Mutations in a minibinder against mouse CEACAM5

The target is the Ig-like V-type domain of mouse cell adhesion molecule CEACAM5: PLQVKIESLPQNVAVGKTVLLLVHNLPEDFQAFFWYKSAYRRDTYKIAEYKRAMDATILGSAYSSREFIYNNGSMLIIDVTEDDAGYFLLEILREDLKIEKAYIQLHVN

The starting binder is: MKLTIDQLIEKLGRVERAFPEQLVREQGPNIKSYPVEDPDNPLLQEAAEVLKEIIELYEEENQ

Here is the predicted structure of the unmutated complex.
Amino acid sequence: PLQVKIESLPQNVAVGKTVLLLVHNLPEDFQAFFWYKSAYRRDTYKIAEYKRAMDATILGSAYSSREFIYNNGSMLIIDVTEDDAGYFLLEILREDLKIEKAYIQLHVN
Amino acid sequence: MKLTIDQLIEKLGRVERAFPEQLVREQGPNIKSYPVEDPDNPLLQEAAEVLKEIIELYEEENQ
């Protein structure tokens, strides 16, 4: 079983452009996943959560109206700003209650 | 003509900006629903198709 992996497309995104954080190997038994923006000194702020049973996205306090979440785990960010640069965390809650994590660093030019 | 991955990502951005969120069924003020692909819902199908095209092209270019 391959571990969950995130790729940033493009790897370096210009301010005002669009980036896709593409998720690979999302566990087939996921029940929910969570996207967070990682702030300075390990603080994380929830952008949104997807609950499979509801087929619904629940918005978090860091949601900025520029994020779009897909049921394969991927997240699109439009109108990228310099403040978007940095680390994003994906946490995946599986049916067996195990949690998988992945990180991606977004570079903004 | 075929779009590049970068062009498709910008296209996906334009599609998402254009579709109003009122089609999302909400259970509270901050809940959105992004339906599983529904070929009979043209307002949401375009984003799913563009995303599928991005994934397929990515797989071709990297495998």
């Amino acid at each position: 079983p391959l571990q969950v992996k995130i790729e940033s497309l493009p790897q370096n995104v210009a301010v005002g452009k669009t980036v896709l954080l593409l998720v690979h190997n999302l566990p087939e038994d996921f029940q929910a996943f969570f996207w967070y923006k990682s702030a300075y000194r390990r603080d994380t702020y929830k952008i949104a959560e997807y609950k499979r049973a509801m087929d619904a996205t629940i918005l978090g306090s860091a949601y900025s109206s520029r994020e779009f979440i897909y049921n394969n785990g991927s997240m699109l960010i439009i109108d990228v700003t310099e403040d978007d640069a940095g680390y994003f965390l994906l946490e995946i809650l599986r049916e067996d209650l195990k949690i998988e994590k992945a990180y991606i660093q977004l570079h903004v030019n | 003509m075929k779009l590049t991955i970068d062009q498709l990502i910008e296209k996906l951005g334009r599609v998402e900006r254009a579709f109003p969120e009122q089609l999302v069924r909400e259970q509270g003020p901050n809940i959105k629903s992004y339906p599983v692909e529904d070929p009979d819902n043209p307002l949401l199908q375009e984003a799913a198709e563009v995303l599928k095209e991005i994934i397929e092209l990515y797989e071709e270019e990297n495998q």

Every structure and outcome here is a prediction, and nothing rests on a binding measurement.

What does Y58Q, in the binder's second helix, do to the starting design? Predicted affinity falls sharply. Binder Tyr58 hydrogen-bonds to target Glu7 and rests against Glu7, Leu9, Leu22 and His24, whereas the glutamine variant cannot be placed reliably on the target. Glutamine can still form hydrogen bonds, so the likely loss is the broad ring and its reach. The starting design remains the incumbent, the best so far.

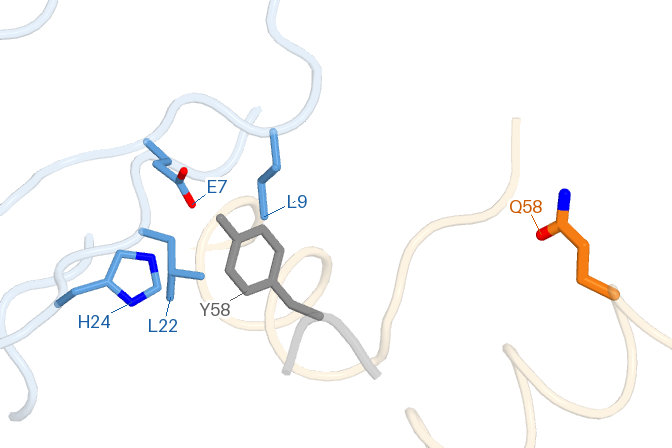
Y58Q, overlaid on the earlier pose, with the old side chain gray, the new one orange and target Glu7, Leu9, Leu22 and His24 blue. The close-ups each come from a single predicted structure, whose polar contacts are dashed; the description keeps to bonds found in a majority of the models.

How does G13A/E16A, in the first helix, compare? Predicted binding is essentially unchanged. Binder Ala13 meets target Thr18, which glycine only grazes. Ala16 keeps target Phe68 but gives up the glutamate's packing against Tyr70 and Leu76 and its hydrogen bond to Tyr70. Binder Val36 gains a backbone hydrogen bond with target Asp55 and contact with Ala56 and Tyr70, while binder Ile9 and Glu10 lose some contacts along target Lys17 to Val19. Gains and losses may cancel, and the pair is not kept.

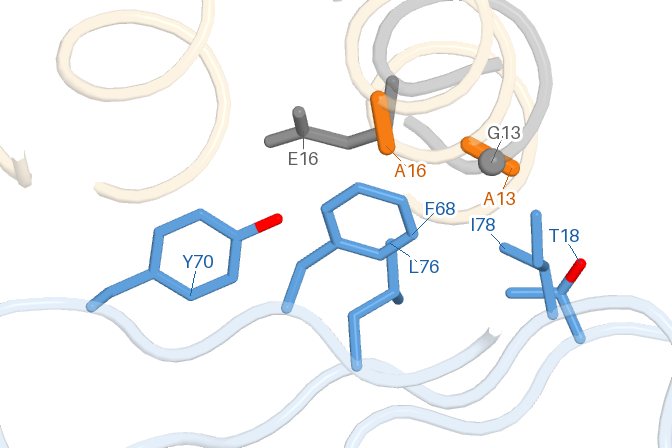
G13A/E16A with target Thr18, Phe68, Tyr70, Leu76 and Ile78.

What follows from I9Q/R17Y, on the same helix? The calculation strongly disfavors it. In the incumbent, Ile9 nestles among target Leu9, Thr18, Val19 and Leu20, and binder Arg17 lies against target Ile78 and forms a salt bridge with Asp79. The variant has no dependable bound arrangement. A polar amide in a greasy patch and the loss of a charge pair are both plausible causes, which this variant cannot separate.

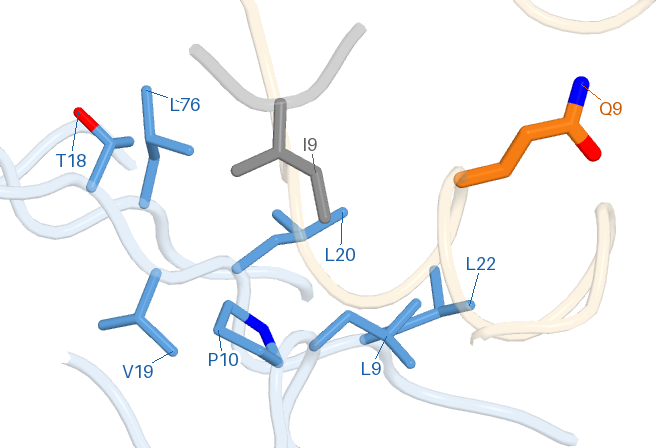
I9Q, overlaid on the earlier pose, with target residues including Leu9, Thr18, Val19 and Leu20.

How does Y34F/I55L, spanning the binder's strand and second helix, fare? By the model, it is far less likely to bind. Binder Tyr34 touches target Thr57 and binder Ile55 touches target Leu22 in the incumbent, but no convincing complex emerges once they change. One mutation removes a hydroxyl and the other moves a branch in the side chain, and either or both could be responsible.

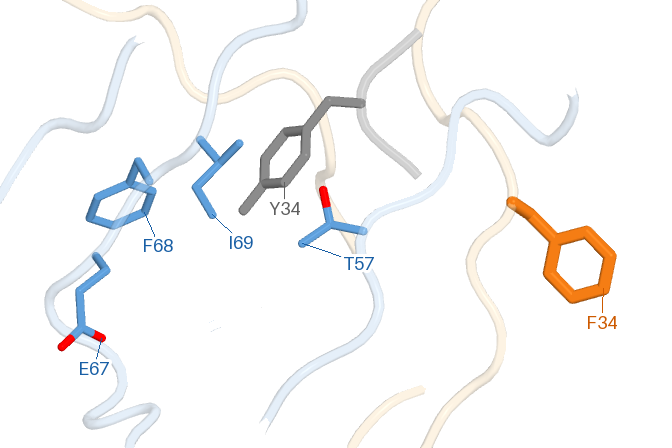
Y34F, overlaid on the earlier pose, with target Thr57, Glu67, Phe68 and Ile69.

What about I55L alone? Predicted binding is greatly reduced. Leucine fails to keep the isoleucine's contact with target Leu22, and the binder shifts, losing the packing of its Glu10 against target Thr18 and its Lys32 against target Leu59. The two side chains are alike in size and hydrophobicity, so shape appears to matter here. This mutation could account for the previous result without any harm from Y34F.

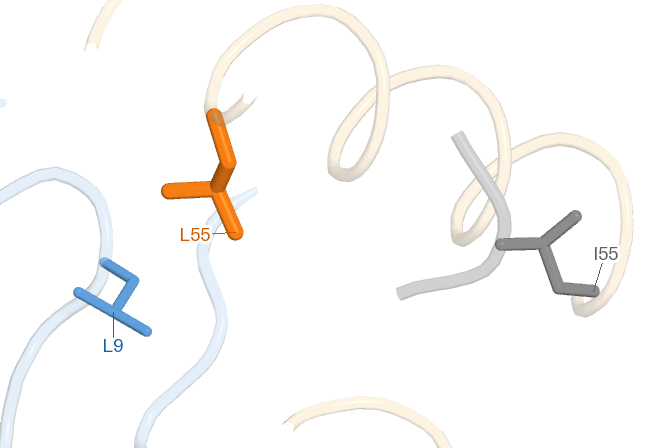
I55L with target Leu9, the old binder overlaid on the new pose.

Where does E16A/E37S, pairing the first helix with the loop after the strand, stand? Predicted affinity rises. Binder Ala16 again retains only target Phe68. Binder Ser37 hydrogen-bonds to target Asp55, where Glu37 has no lasting contact. Binder Val36 gains a backbone hydrogen bond with Asp55 and packing against target Ala56, and binder Tyr34 reaches target Tyr63.

Replacing a negative charge near an aspartate with a small hydrogen-bond donor makes chemical sense. Still, neither mutation is tested alone, and the Val36 contacts appear in both variants carrying E16A, so the credit belongs to the pair. This variant becomes the incumbent.

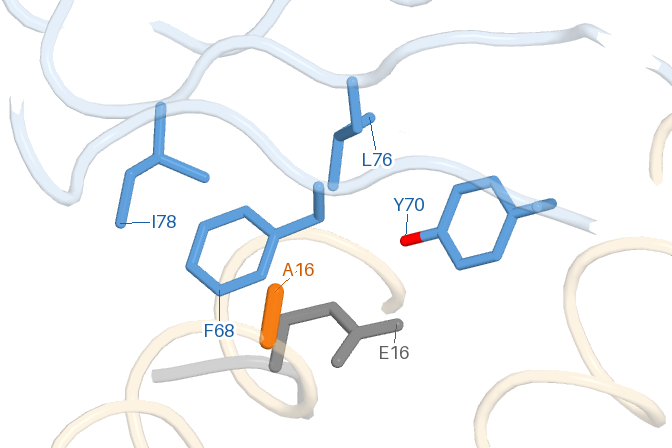
E16A with target Phe68, Tyr70, Leu76 and Ile78.

What does adding S33H to the binder's strand do? The score is about level. Histidine keeps the serine's contact with target Ile58 and extends to Met54, while binder Tyr34 loses target Tyr63. There seems to be room for a larger side chain but no net reward, and Ser33 stays.

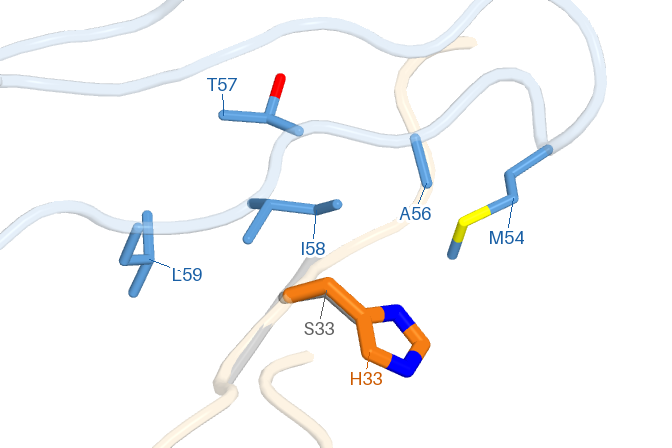
S33H with target Met54, Ala56, Thr57, Ile58 and Leu59.

How does the model judge I9Y/Y34T? It is far inferior by the score, and its position on the target is uncertain. Besides the hydrophobic contacts of Ile9, the incumbent has a well-connected Tyr34, which pairs through its backbone with target Thr57, lies against Thr57, Leu59 and Tyr63, and hydrogen-bonds to the backbone of Glu67 and Ile69. Tyrosine may be too bulky at binder position 9, or threonine too short at 34, but the effects cannot be told apart.

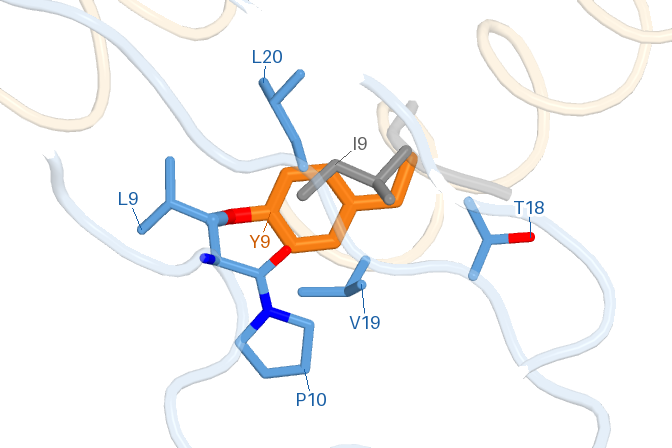
I9Y with target Leu9, Pro10, Thr18, Val19 and Leu20.

What happens with Y34Q by itself? Predicted binding holds about steady. Glutamine preserves the backbone pairing with target Thr57 and the contact with Leu59, and it hydrogen-bonds to Tyr63 in place of Glu67 and Ile69. Binder Ser33 loses target Ile58. The ring thus seems dispensable when the strand pairing survives and the replacement finds its own partner. The incumbent keeps Tyr34.

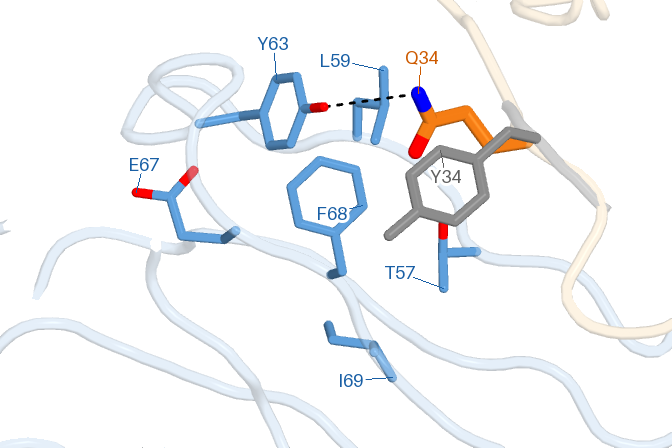
Y34Q with target Thr57, Leu59, Tyr63, Glu67, Phe68 and Ile69.

What is the effect of P29N, in the loop before the binder's strand? Predicted affinity falls. Neither residue makes a lasting contact with the target. Binder Ile31 gains target Ile58, but binder Val36 loses its backbone bond to target Asp55 and its packing against Ala56 and Tyr70. Proline restricts the backbone and may help position the strand that follows, though that explanation is indirect. Pro29 stays.

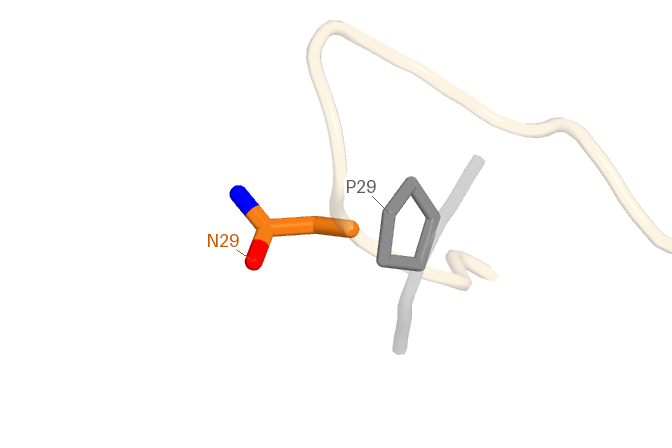
P29N, with no target residue near enough to be drawn.

How does P35V/L51I, in the strand and second helix, compare? The calculation disfavors it. Binder position 35 only brushes target Asp55 and Ala56 with either residue. At binder position 51, leucine reaches target Leu20 and Tyr70, whereas isoleucine reaches only Tyr70. Binder Glu10, Tyr34 and Tyr58 also lose packing against target Thr18, Tyr63 and Leu22, respectively. The fit looks looser, perhaps from the altered branching, the missing proline or both, and neither mutation is kept.

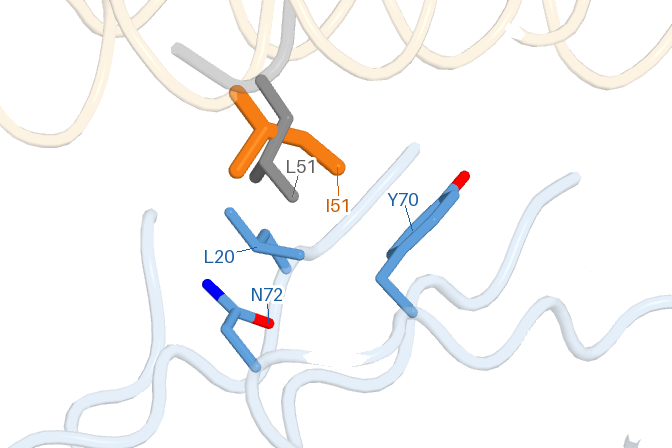
L51I with target Leu20, Tyr70 and Asn72.

What does I9L do in the first helix? Predicted affinity drops steeply. Leucine still meets target Leu9 and Leu20 but lets go of Thr18 and Val19, and neighboring binder Glu10 loses its hydrogen bonds and packing with Thr18. As at position 55, hydrophobicity alone seems insufficient. Isoleucine, branched close to the backbone, probably seats this part of the helix in a way leucine cannot.

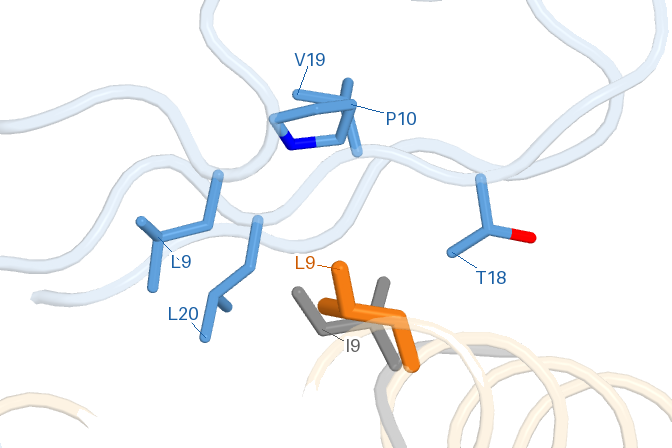
I9L with target Leu9, Pro10, Thr18, Val19 and Leu20.

How does R17Y fare on its own? The model rates it less likely to bind. Tyrosine maintains the contact with target Ile78 but cannot replace the salt bridge to Asp79, and binder Tyr34 loses target Tyr63. The missing charge pair is the simplest explanation, since arginine offers both a long stem for packing and a positive tip. Arg17 is retained.

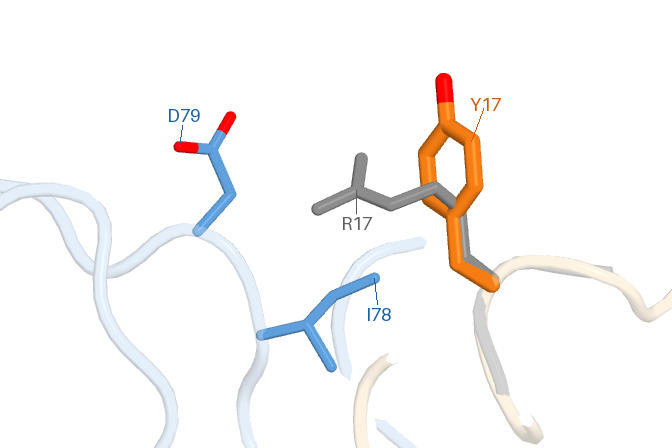
R17Y with target Ile78 and Asp79.

What comes of G13L, one helical turn earlier? Predicted binding is much reduced. Binder Gly13 skims target Thr18, Leu76 and Ile78. Leucine presses against Ile78, and binder Leu12 gains target Leu20, but binder Ile9 loses target Val19 and binder Glu10 loses its hydrogen bonds to target Thr18. A large side chain probably wedges the helix out of its close fit. That agrees with the smaller alanine being tolerated, at least alongside E16A. Gly13 stays.

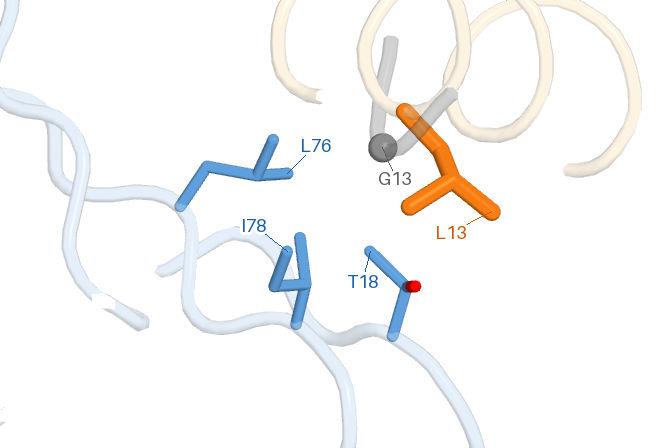
G13L with target Thr18, Leu76 and Ile78.

How does P20H, farther along the first helix, compare? The calculation favors it. Proline has no lasting target contact, whereas histidine lies against target Ser65 and Phe68. Binder Ile31 takes over from Lys32 in packing against target Leu59, while binder Tyr34 loses target Tyr63 and binder Leu51 loses target Leu20. The imidazole ring plausibly extends the interface over a partly aromatic, partly polar surface, and removing proline may also ease the helix. P20H joins E16A/E37S in the incumbent.

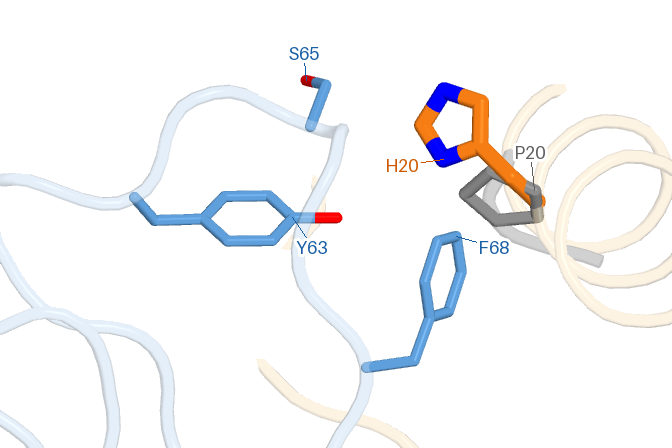
P20H with target Tyr63, Ser65 and Phe68.

What does E10D do in the first helix? Predicted affinity hardly moves. The shorter aspartate gives up the glutamate's packing and hydrogen bonds with target Thr18, and binder Ile9 loses target Val19. The contacts do not explain why this costs so little. The result does suggest that the similar losses under I9L and G13L are not enough to explain those outcomes. The incumbent keeps Glu10.

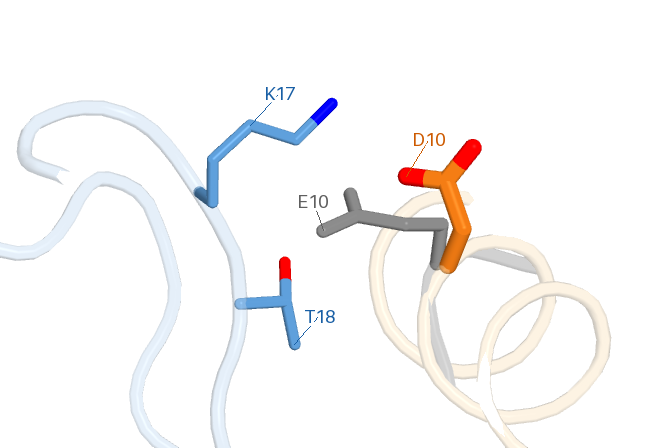
E10D with target Lys17 and Thr18.

Where does Q45R, in the second helix, stand? It is about equal to the incumbent by the score. Neither glutamine nor arginine makes a persistent contact with the target, so the added charge apparently finds no partner. The mutation is not carried forward.

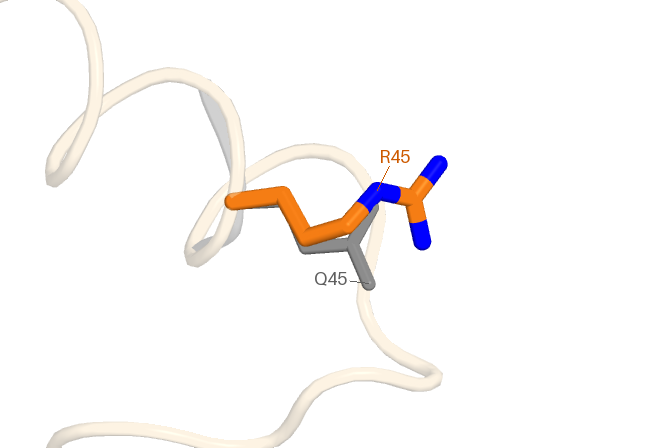
Q45R, with no target residue near enough to be drawn.

The best design overall carries E16A/P20H/E37S, has a confidently modelled interface and is far superior to the start by the score: MKLTIDQLIEKLGRVARAFHEQLVREQGPNIKSYPVSDPDNPLLQEAAEVLKEIIELYEEENQ

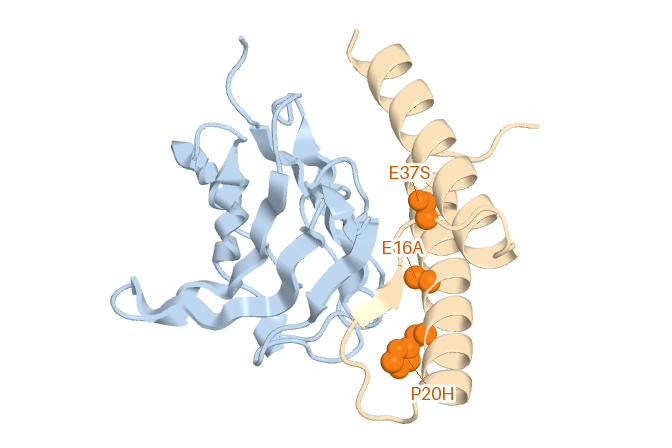
The final complex, with the target pale blue, the binder pale orange and the side chains changed by E16A/P20H/E37S as orange spheres.

Against this target, the predictions favor closely fitted hydrophobic side chains over target Leu9, Leu20 and Leu22. That means isoleucine at binder positions 9 and 55 and tyrosine at 58, which also hydrogen-bonds to target Glu7. Along the binder's first helix, they favor a very small residue at 13, arginine at 17 opposite target Asp79, and histidine at 20 against target Ser65 and Phe68. Alanine at 16 and serine at 37 are favored together, with the serine bonding to target Asp55.

The binder's strand and flanking loops supply backbone hydrogen bonds from positions 32, 34 and 36 to target Leu59, Thr57 and Asp55. Side chains have some freedom here, since S33H and Y34Q each leave predicted binding about the same, as do E10D and Q45R elsewhere. The calculations argue against leucine at binder positions 9, 13 or 55, glutamine at 58, tyrosine at 17, asparagine in place of Pro29, and the P35V/L51I pair.